Mutating a minibinder against a Weeksellaceae peptidyl-prolyl cis-trans isomerase

Target isomerase: MTIENNHVVAVKYILHTIEEDGTKTLVEETTSENPLTFLYGLGMMIPKFEQNILGLKAGDTAAFVIQPEEAYGEKQEDAIAQLPIDMFAEAGIPPVGAILPLSDNNGNNFQAFVVEVTPEVVIADLNHPMAGKVLDFQVEIVNTRPATEEELSHGHAHGIDGNEAH

Starting binder, 63 residues: QRYFRPEEDREFYRDLLRFQEMTPEEKRRFLESDPRFAERFREQFGGNDNEPGAGARFRQLLQ

The predicted pose of the binder on its target:
């Protein structure tokens, strides 16, 4: 059985990022006991990731690279914020490297990385952690099966074999 | 221009700054000992890790 739309797919993967100098950095790796399980073709996954595994079957492997524009996007310079230092007068001035919970006027929450602290400003990077990263995938298909009607109506996979898994 | 501000819950904000300075073992103990912080921490930084790489920030905070 090969992967197609409305399948539940289980994959093992190793993910690295690739730097401009060709250096690979490990991001994460699944184990054989805990593969990534998802509903194929329902927008849960990076579209290019889905394209690279379409038509594969259990036991098949693939290796592919996804550029930032087809993954988590390019880094955005307008997502580098200069925050007045007195904003932190009562909350506490954060150190460089801290992750801050910030919000905007619309109530959207952000996870900011503190890049620099001066007497006047805190410079924080609000980009997604994976923004600007080239993704290097090595994958193995563990299983693929048709999703149940319940899984499709809920928009979630219920484990590799179709049982509710939480 | 977008306006950004620190989280308004100052107790959570200060606890989060202290948490990031802890060792991994101290972090584990703190999460076990303060269930309100643990709930807010997961609410703020946890989320769904169904996409590869999406949970990198949450894992960074636990290290």
């Amino acid at each position: 059985m090969t992967i197609e739309n409305n399948h539940v797919v289980a994959v093992k993967y190793i993910l690295h990022t690739i730097e401009e100098d060709g250096t690979k950095t490990l991001v994460e790796e699944t184990t054989s006991e805990n593969p990534l399980t998802f509903l194929y073709g329902l927008g849960m996954m990076i579209p290019k990731f889905e394209q690279n595994i379409l038509g594969l079957k259990a036991g098949d492997t693939a290796a592919f690279v996804i550029q930032p524009e087809e993954a988590y996007g390019e880094k955005q310079e307008d997502a580098i914020a200069q925050l007045p230092i007195d904003m932190f007068a009562e909350a506490g001035i954060p150190p460089v490297g801290a992750i801050l919970p910030l919000s905007d006027n619309n109530g959207n929450n952000f996870q900011a990385f503190v890049v620099e602290v001066t007497p006047e400003v805190v410079i924080a990077d609000l980009n997604h952690p994976m923004a600007g990263k080239v993704l290097d995938f090595q994958v193995e298909i563990v299983n693929t099966r048709p999703a149940t009607e319940e899984e499709l109506s809920h928009g979630h996979a219920h484990g590799i074999d179709g049982n509710e898994a939480h | 221009q977008r306006y950004f501000r620190p989280e308004e819950d100052r107790e959570f904000y200060r606890d989060l700054l202290r948490f990031q300075e802890m060792t991994p073992e101290e972090k584990r103990r703190f999460l076990e000992s303060d269930p309100r912080f643990a709930e807010r921490f997961r609410e703020q930084f946890g989320g769904n890790d169904n996409e590869p790489g999406a949970g990198a920030r949450f894992r960074q905070l636990l290290q």

The site ran from a largely hydrophobic target surface around Phe88, Ala91 and the Ile99–Pro101 strand, past Gln111, to a patch around Leu36, Met45 and Tyr72. The binder covered it with its N-terminal loop, helices 1, 3 and 4, and the loop preceding helix 4. All structures here were modeled, so every effect on binding is a prediction, not a measurement.

Each step mutated the best design so far, the template, and was compared with it. Mutated positions belong to the binder, and the residues they contact belong to the target.

1. Y3L and Y13S replaced Tyr3, which lay against Asn105, and helix 1's Tyr13, which covered Phe88, Ala91, Gly92 and Leu100 and hydrogen-bonded to the Gly92 backbone. In the models, the variant bound far less favorably than the template. Leu3 only grazed Ser103, and Ser13 only grazed Ala91 and Pro101. Serine was probably too small to cover this hydrophobic patch, though either mutation could have contributed.

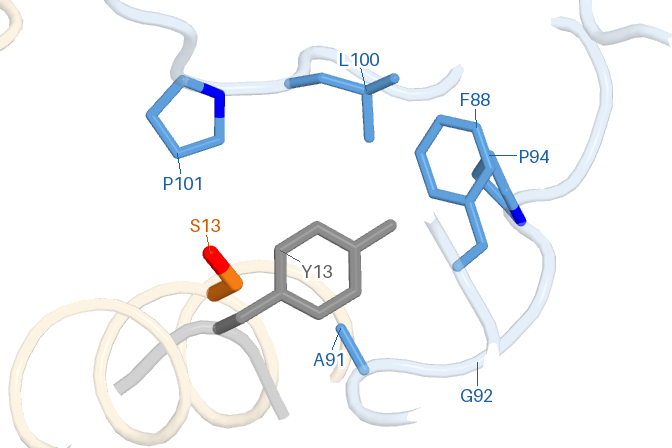
Y13S near target Phe88, Ala91, Gly92 and Leu100, with the old side chain gray, the new one orange and target residues blue. Only one of the repeated predictions is pictured each time, with dashes for its possible hydrogen bonds; only those that persist from model to model count as bonds in the text.

2. R5Y and L17F changed Arg5, whose backbone paired with that of Ser103, and Leu17, which touched Pro94 from helix 1. Predicted binding worsened. Tyr5 settled against Met87, Phe88 and Ala91 and hydrogen-bonded to the Met87 backbone, while Phe17 added Gly92 and Leu100. The Ser103 pairing disappeared and binder Phe4 left Ala81 and Phe110, so rearranging the loop may have cost more than the new packing returned.

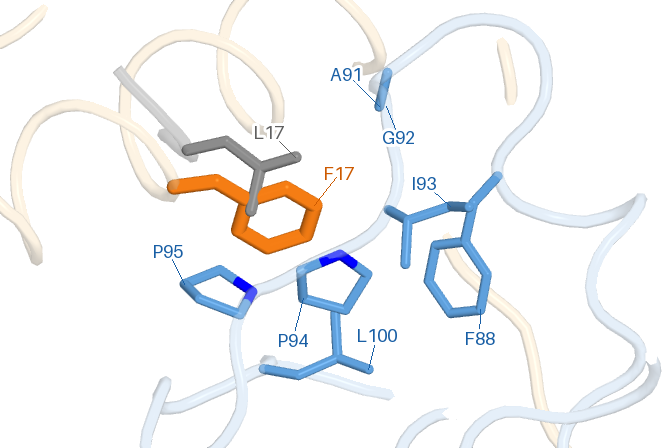
L17F beside target Gly92, Pro94 and Leu100.

3. G and H residues entered the N-terminal loop through F4G and R5H. Phe4 had rested on Ala81, Leu83, Asp104, Phe110 and Leu126, and Arg5 had paired with the Ser103 backbone. The modeled binder appeared to hold the target less tightly. Gly4 took over the pairing, His5 made only glancing contacts, and binder Tyr3 moved onto Ala81, Leu83 and Asp104. The loop seemed to have slipped, only partly replacing the phenylalanine's hydrophobic contacts.

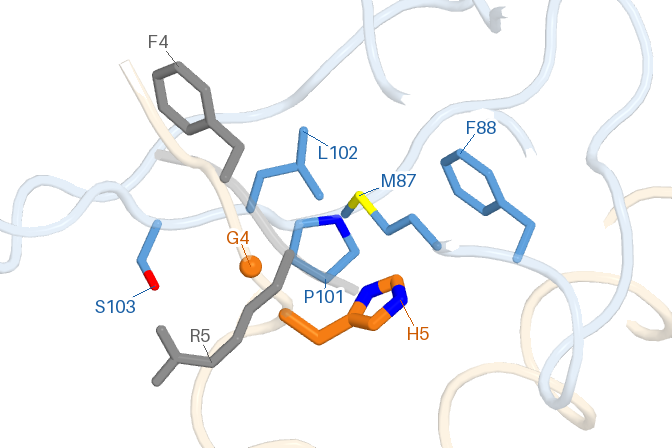
F4G and R5H near target Met87, Phe88 and Pro101–Ser103, with the old binder laid onto the new pose.

4. R57W replaced a helix 4 arginine that lay along Ile99, Gln111 and Pro129 and hydrogen-bonded to the Gln111 backbone. The predicted interaction was preserved at about the template's level, and the mutation was not kept. Trp57 retained those neighbors and added Ala112 and Phe113, but lost the hydrogen bond. Broader packing may have roughly offset that loss.

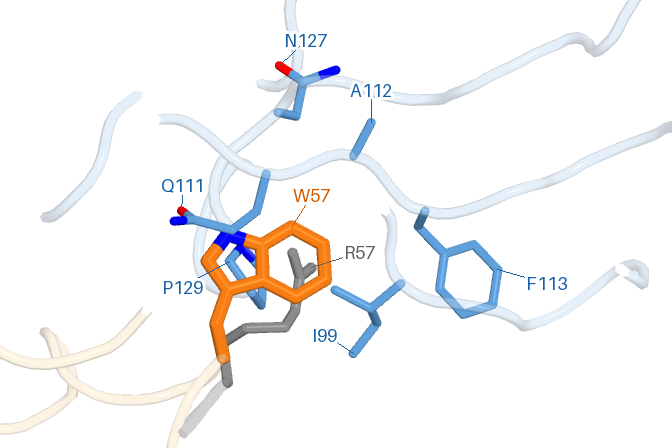
R57W among target Ile99, Gln111, Ala112, Phe113 and Pro129.

5. E21Y and F45W enlarged Glu21 in helix 1, which just brushed Pro95, and Phe45 in helix 3, which sat against Ile99 and Gln111. The pair was predicted to impair binding severely. Tyr21 now rested on Pro95, and Trp45 reached Leu100 and Pro101 as well. These added contacts did not explain the result, although the indole may have fitted less comfortably than the phenyl ring.

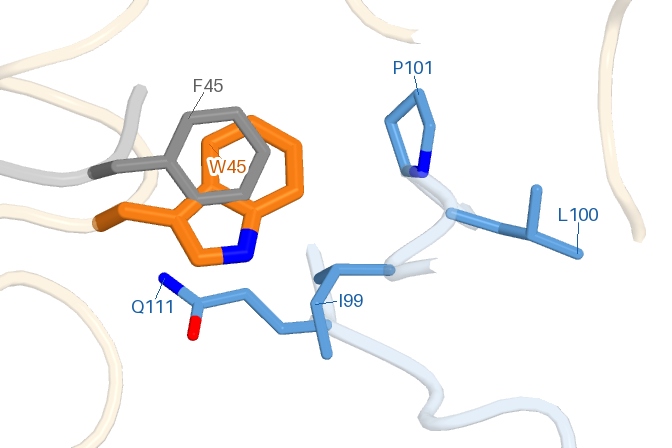
F45W against target Ile99, Leu100, Pro101 and Gln111.

6. F45Y and R59N altered Phe45, against Ile99 and Gln111, and helix 4's Arg59, which formed a salt bridge with Glu28. The variant's computed binding was much less favorable than the template's. Tyr45 added Pro101 and a hydrogen bond to the Ile99 backbone, while Asn59 hydrogen-bonded to the Val27 backbone and gave up Glu28. The lost charge pair and a hydroxyl in a hydrophobic setting were both plausible costs.

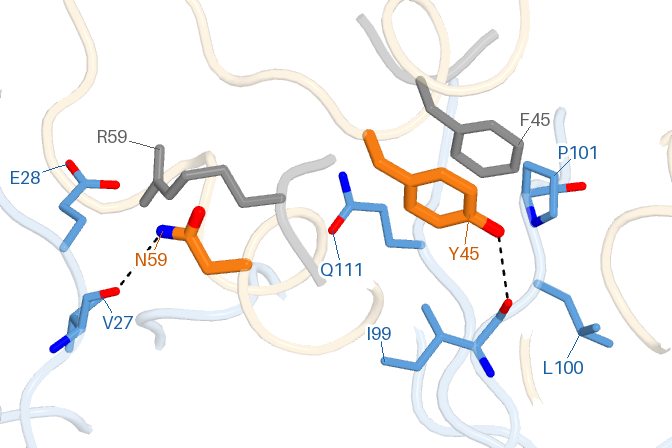
F45Y and R59N with target Ile99, Pro101, Gln111, Val27 and Glu28.

7. R14M and F45K replaced Arg14, which hydrogen-bonded from helix 1 to the Glu90 backbone, and Phe45, on Ile99 and Gln111. Predicted binding worsened sharply. The complex could not be modeled reliably, so no new contacts could be assigned. Methionine cannot donate arginine's side-chain hydrogen bond, and lysine would bring a charge up to Ile99; either might have been responsible.

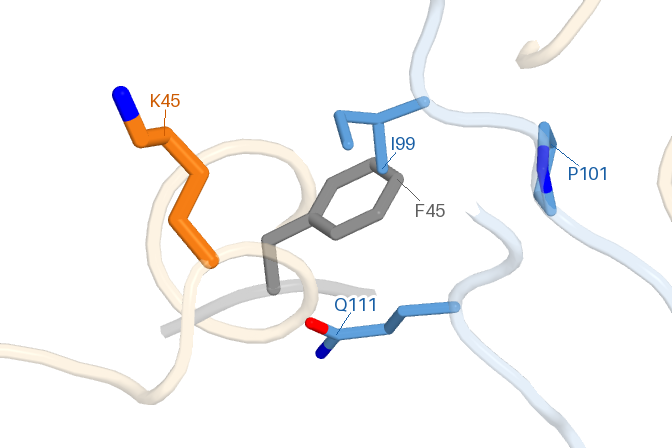
F45K near target Ile99, Pro101 and Gln111, with the variant laid onto the earlier design's pose.

8. E7D and R57W shortened the loop residue Glu7, which touched Pro101 and paired with its backbone, and again replaced Arg57 beside Ile99, Gln111 and Pro129. The binder was now predicted to bind more tightly, and both mutations entered the template. Asp7 kept the glutamate's contacts, Trp57 again reached Ala112 and Phe113, and binder Arg5 gained a hydrogen bond to Asn105. Since R57W alone had been neutral, E7D probably mattered, by itself or in combination, perhaps by settling the loop.

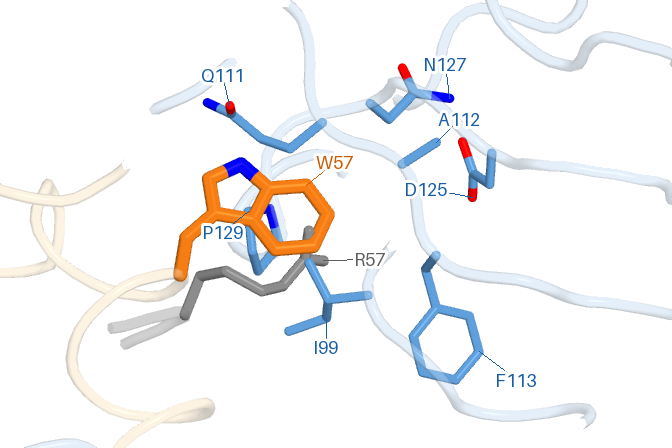
R57W beside target Ile99, Gln111, Ala112, Phe113 and Pro129.

9. Q44A trimmed a helix 3 glutamine that touched Asn109 and hydrogen-bonded to Gln111 and the Phe110 backbone. The modeled interaction was weakened. Ala44 offered only a backbone hydrogen bond to Gln111, and binder Asp7 lost its hold on Pro101. A polar side chain long enough to reach this strand's backbone seemed to be useful.

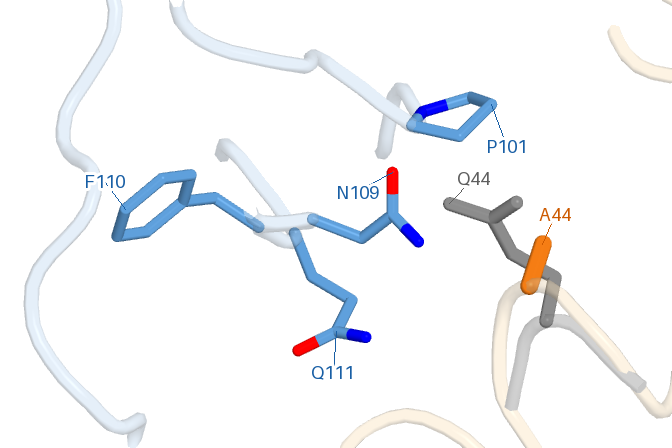
Q44A next to target Asn109, Phe110 and Gln111.

10. Q20N and Q44F changed helix 1's Gln20, which touched Ile99 and hydrogen-bonded to its backbone, and Gln44, on the Asn109–Gln111 strand. Together they appeared to impair predicted binding greatly. Asn20 kept the hydrogen bond but rested on Ala98 instead. Phe44 lay against Pro101 and Asn109 but, like alanine, could not hydrogen-bond to the Phe110 backbone. That was a likely cost, though Q20N may have added to it.

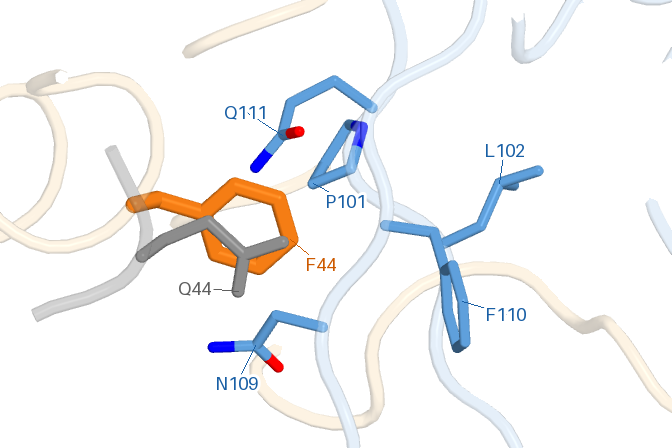
Q44F among target Pro101, Asn109, Phe110 and Gln111.

11. P6S and Y13H replaced the loop's Pro6, on Met87, Phe88 and Ala91, and Tyr13, which now covered Ala91, Gly92, Leu100 and Pro101 and hydrogen-bonded to the Gly92 backbone. In the modeled complex, the variant bound less favorably. Ser6 found no lasting contact. His13 kept the hydrogen bond and touched Phe88 and Ala91, but lost Leu100 and Pro101. Reduced hydrophobic coverage at both positions was the likely reason.

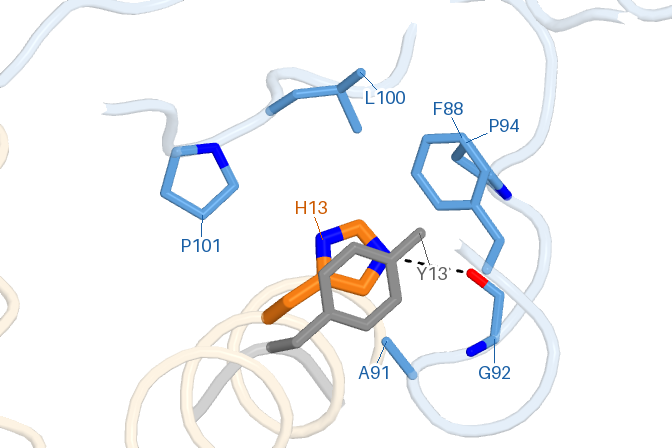
Y13H near target Phe88, Ala91, Gly92, Leu100 and Pro101.

12. Y13E and L61V changed Tyr13, spanning Ala91, Gly92, Leu100 and Pro101, and helix 4's Leu61, on Ile99. Computed binding became much worse. Val61 still touched Ile99, whereas Glu13 retained only Ala91 and Pro101 and lost the Gly92 hydrogen bond. A carboxylate probably suited this nonpolar patch poorly, although the valine's share was unknown.

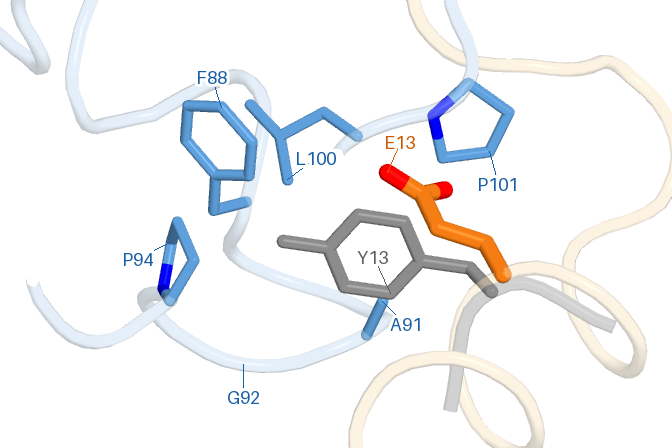
Y13E beside target Ala91, Gly92, Leu100 and Pro101.

13. Y13L, made alone, replaced the same tyrosine with its Gly92 hydrogen bond and its contacts from Ala91 to Pro101. The binder was predicted to bind less tightly. Leu13 touched Ala91 and Pro101 but neither Gly92 nor Leu100. Hydrophobicity alone was apparently insufficient: tyrosine combined reach with a hydrogen bond, and none of the replacements had maintained the Leu100 contact.

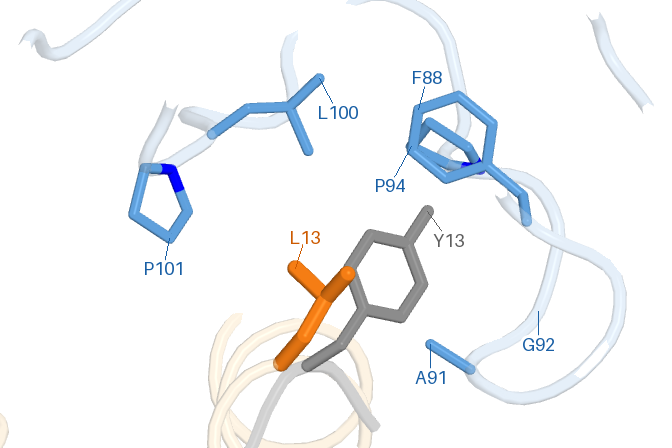
Y13L facing target Ala91, Gly92, Leu100 and Pro101.

14. P52R and L61G replaced Leu61, on Ile99, and the loop residue Pro52, which nestled against target Tyr13, Leu36 and Phe137 while its backbone hydrogen-bonded to Tyr72. The predicted interaction was badly undermined. Neither new residue held a stable contact, and the binder shifted on the target. Arginine was probably too long and polar for the proline's niche, and glycine removed a hydrophobic contact and may have loosened helix 4.

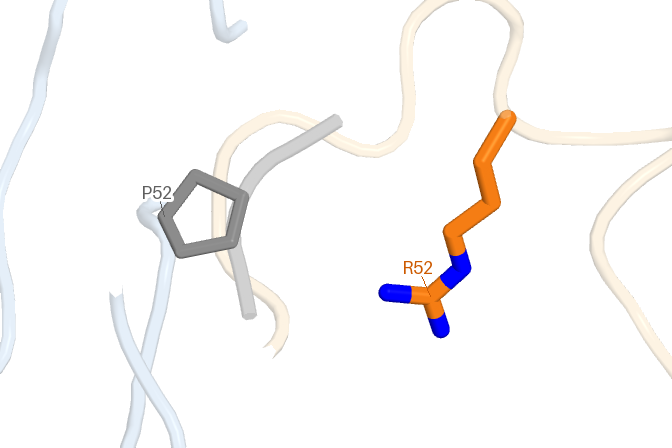
P52R, with the old binder laid onto the new pose and no target residue close enough to be drawn.

15. F4H and N50H changed Phe4, now on Phe110 and Leu126, and the loop residue Asn50, which skimmed Leu36 and Met45. The pair was predicted to impair binding. His50 remained peripheral, while His4 turned to hydrogen-bond with Ser103 and Asn105, and binder Arg5 lost its bonds to them. As with glycine at this position, the loop seemed to slip without the phenylalanine.

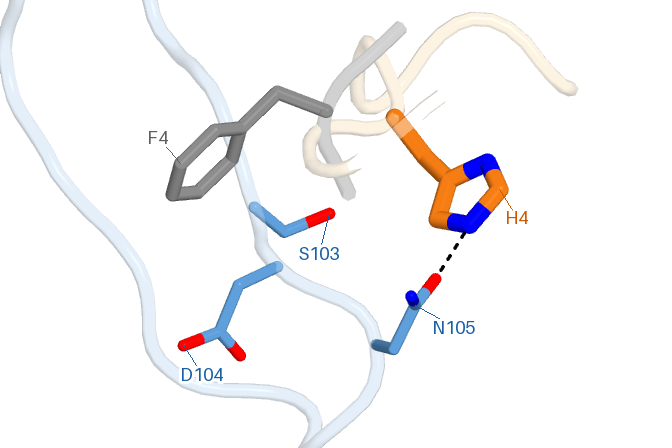
F4H near target Ser103, Asp104 and Asn105, with the old binder laid onto the new pose.

16. E51I replaced a loop glutamate that lay against Met45, Ile46 and Tyr72 and hydrogen-bonded to Tyr72 and the Ile46 backbone. In the models, the variant bound more favorably, and it became the template. Ile51 touched only Ile46, and binder Arg14 gained a salt bridge to Glu90. Burying a carboxylate among these hydrophobic residues may have cost more than its hydrogen bonds repaid.

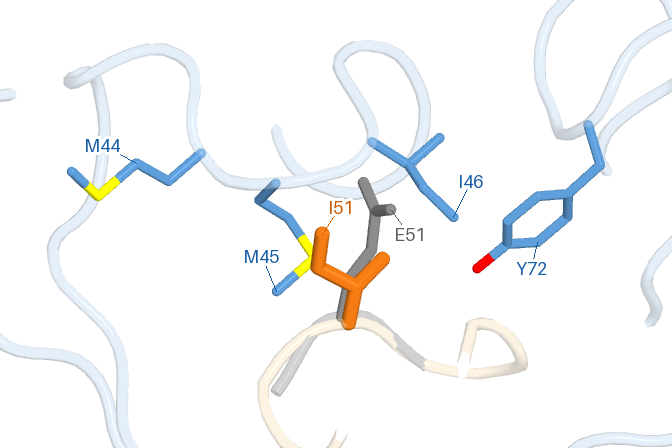
E51I with target Met44, Met45, Ile46 and Tyr72.

17. L16V and F41L reduced Leu16, which touched Pro101 from helix 1, and Phe41 in helix 3, which had no consistent target contact. Predicted binding improved, and both were kept. Val16 still touched Pro101, and Leu41 stayed clear of the target. Elsewhere, binder Tyr13 gained Phe88, and binder Gln44 gained Pro101 while losing a hydrogen bond to Gln111. The smaller side chains may have let the helices settle differently, but neither could be credited separately.

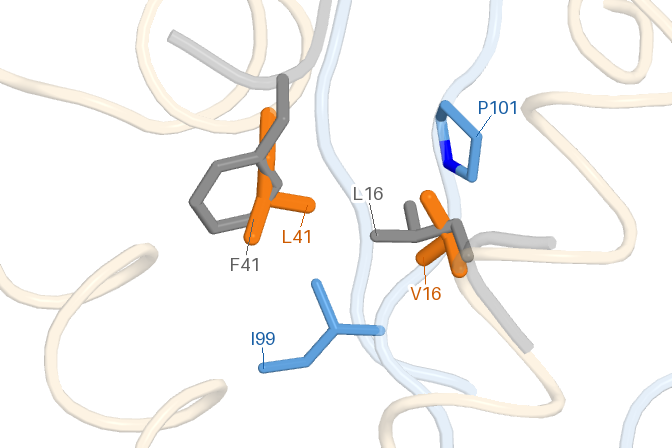
L16V and F41L near target Ile99 and Pro101.

The best design carried E7D, L16V, F41L, E51I and R57W. It had a confidently modeled interface and was predicted to bind far better than the starting binder.

Final binder: QRYFRPDEDREFYRDVLRFQEMTPEEKRRFLESDPRFAERLREQFGGNDNIPGAGAWFRQLLQ

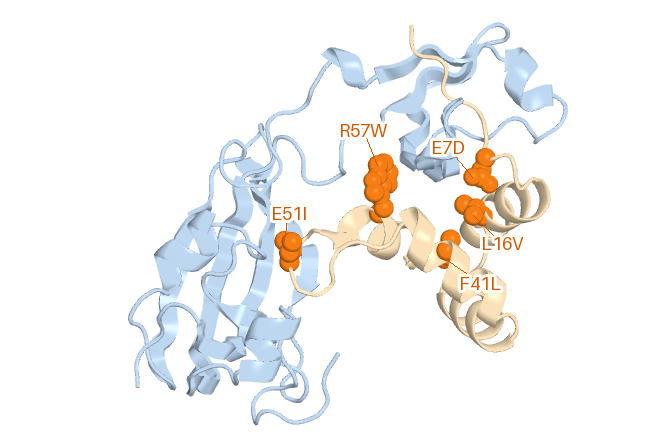
The final complex, with the target pale blue, the binder pale orange and side chains that differ from the start as orange spheres.

For this target, the predictions favored hydrophobic coverage edged with hydrogen bonds to exposed backbone. Single mutations gave the clearest preferences: tyrosine at binder position 13, spanning target Phe88 to Pro101 and bonding to Gly92; glutamine at 44, reaching the Phe110 backbone; and isoleucine rather than glutamate at 51, beside Ile46. Position 57 accepted arginine or tryptophan, with tryptophan favored in the company of Asp7, and the smaller Val16 and Leu41 were favored as a pair.

Paired mutations suggested, less firmly, keeping binder Phe4 and Pro6 as hydrophobic anchors for the N-terminal loop, Phe45 and Leu61 against target Ile99, Pro52 in its aromatic niche, and Arg59 opposite target Glu28. The predictions argued against shrinking these anchors, placing charges on the hydrophobic patches, disturbing the backbone pairing along target Pro101–Ser103, or adding bulk merely to gain contacts.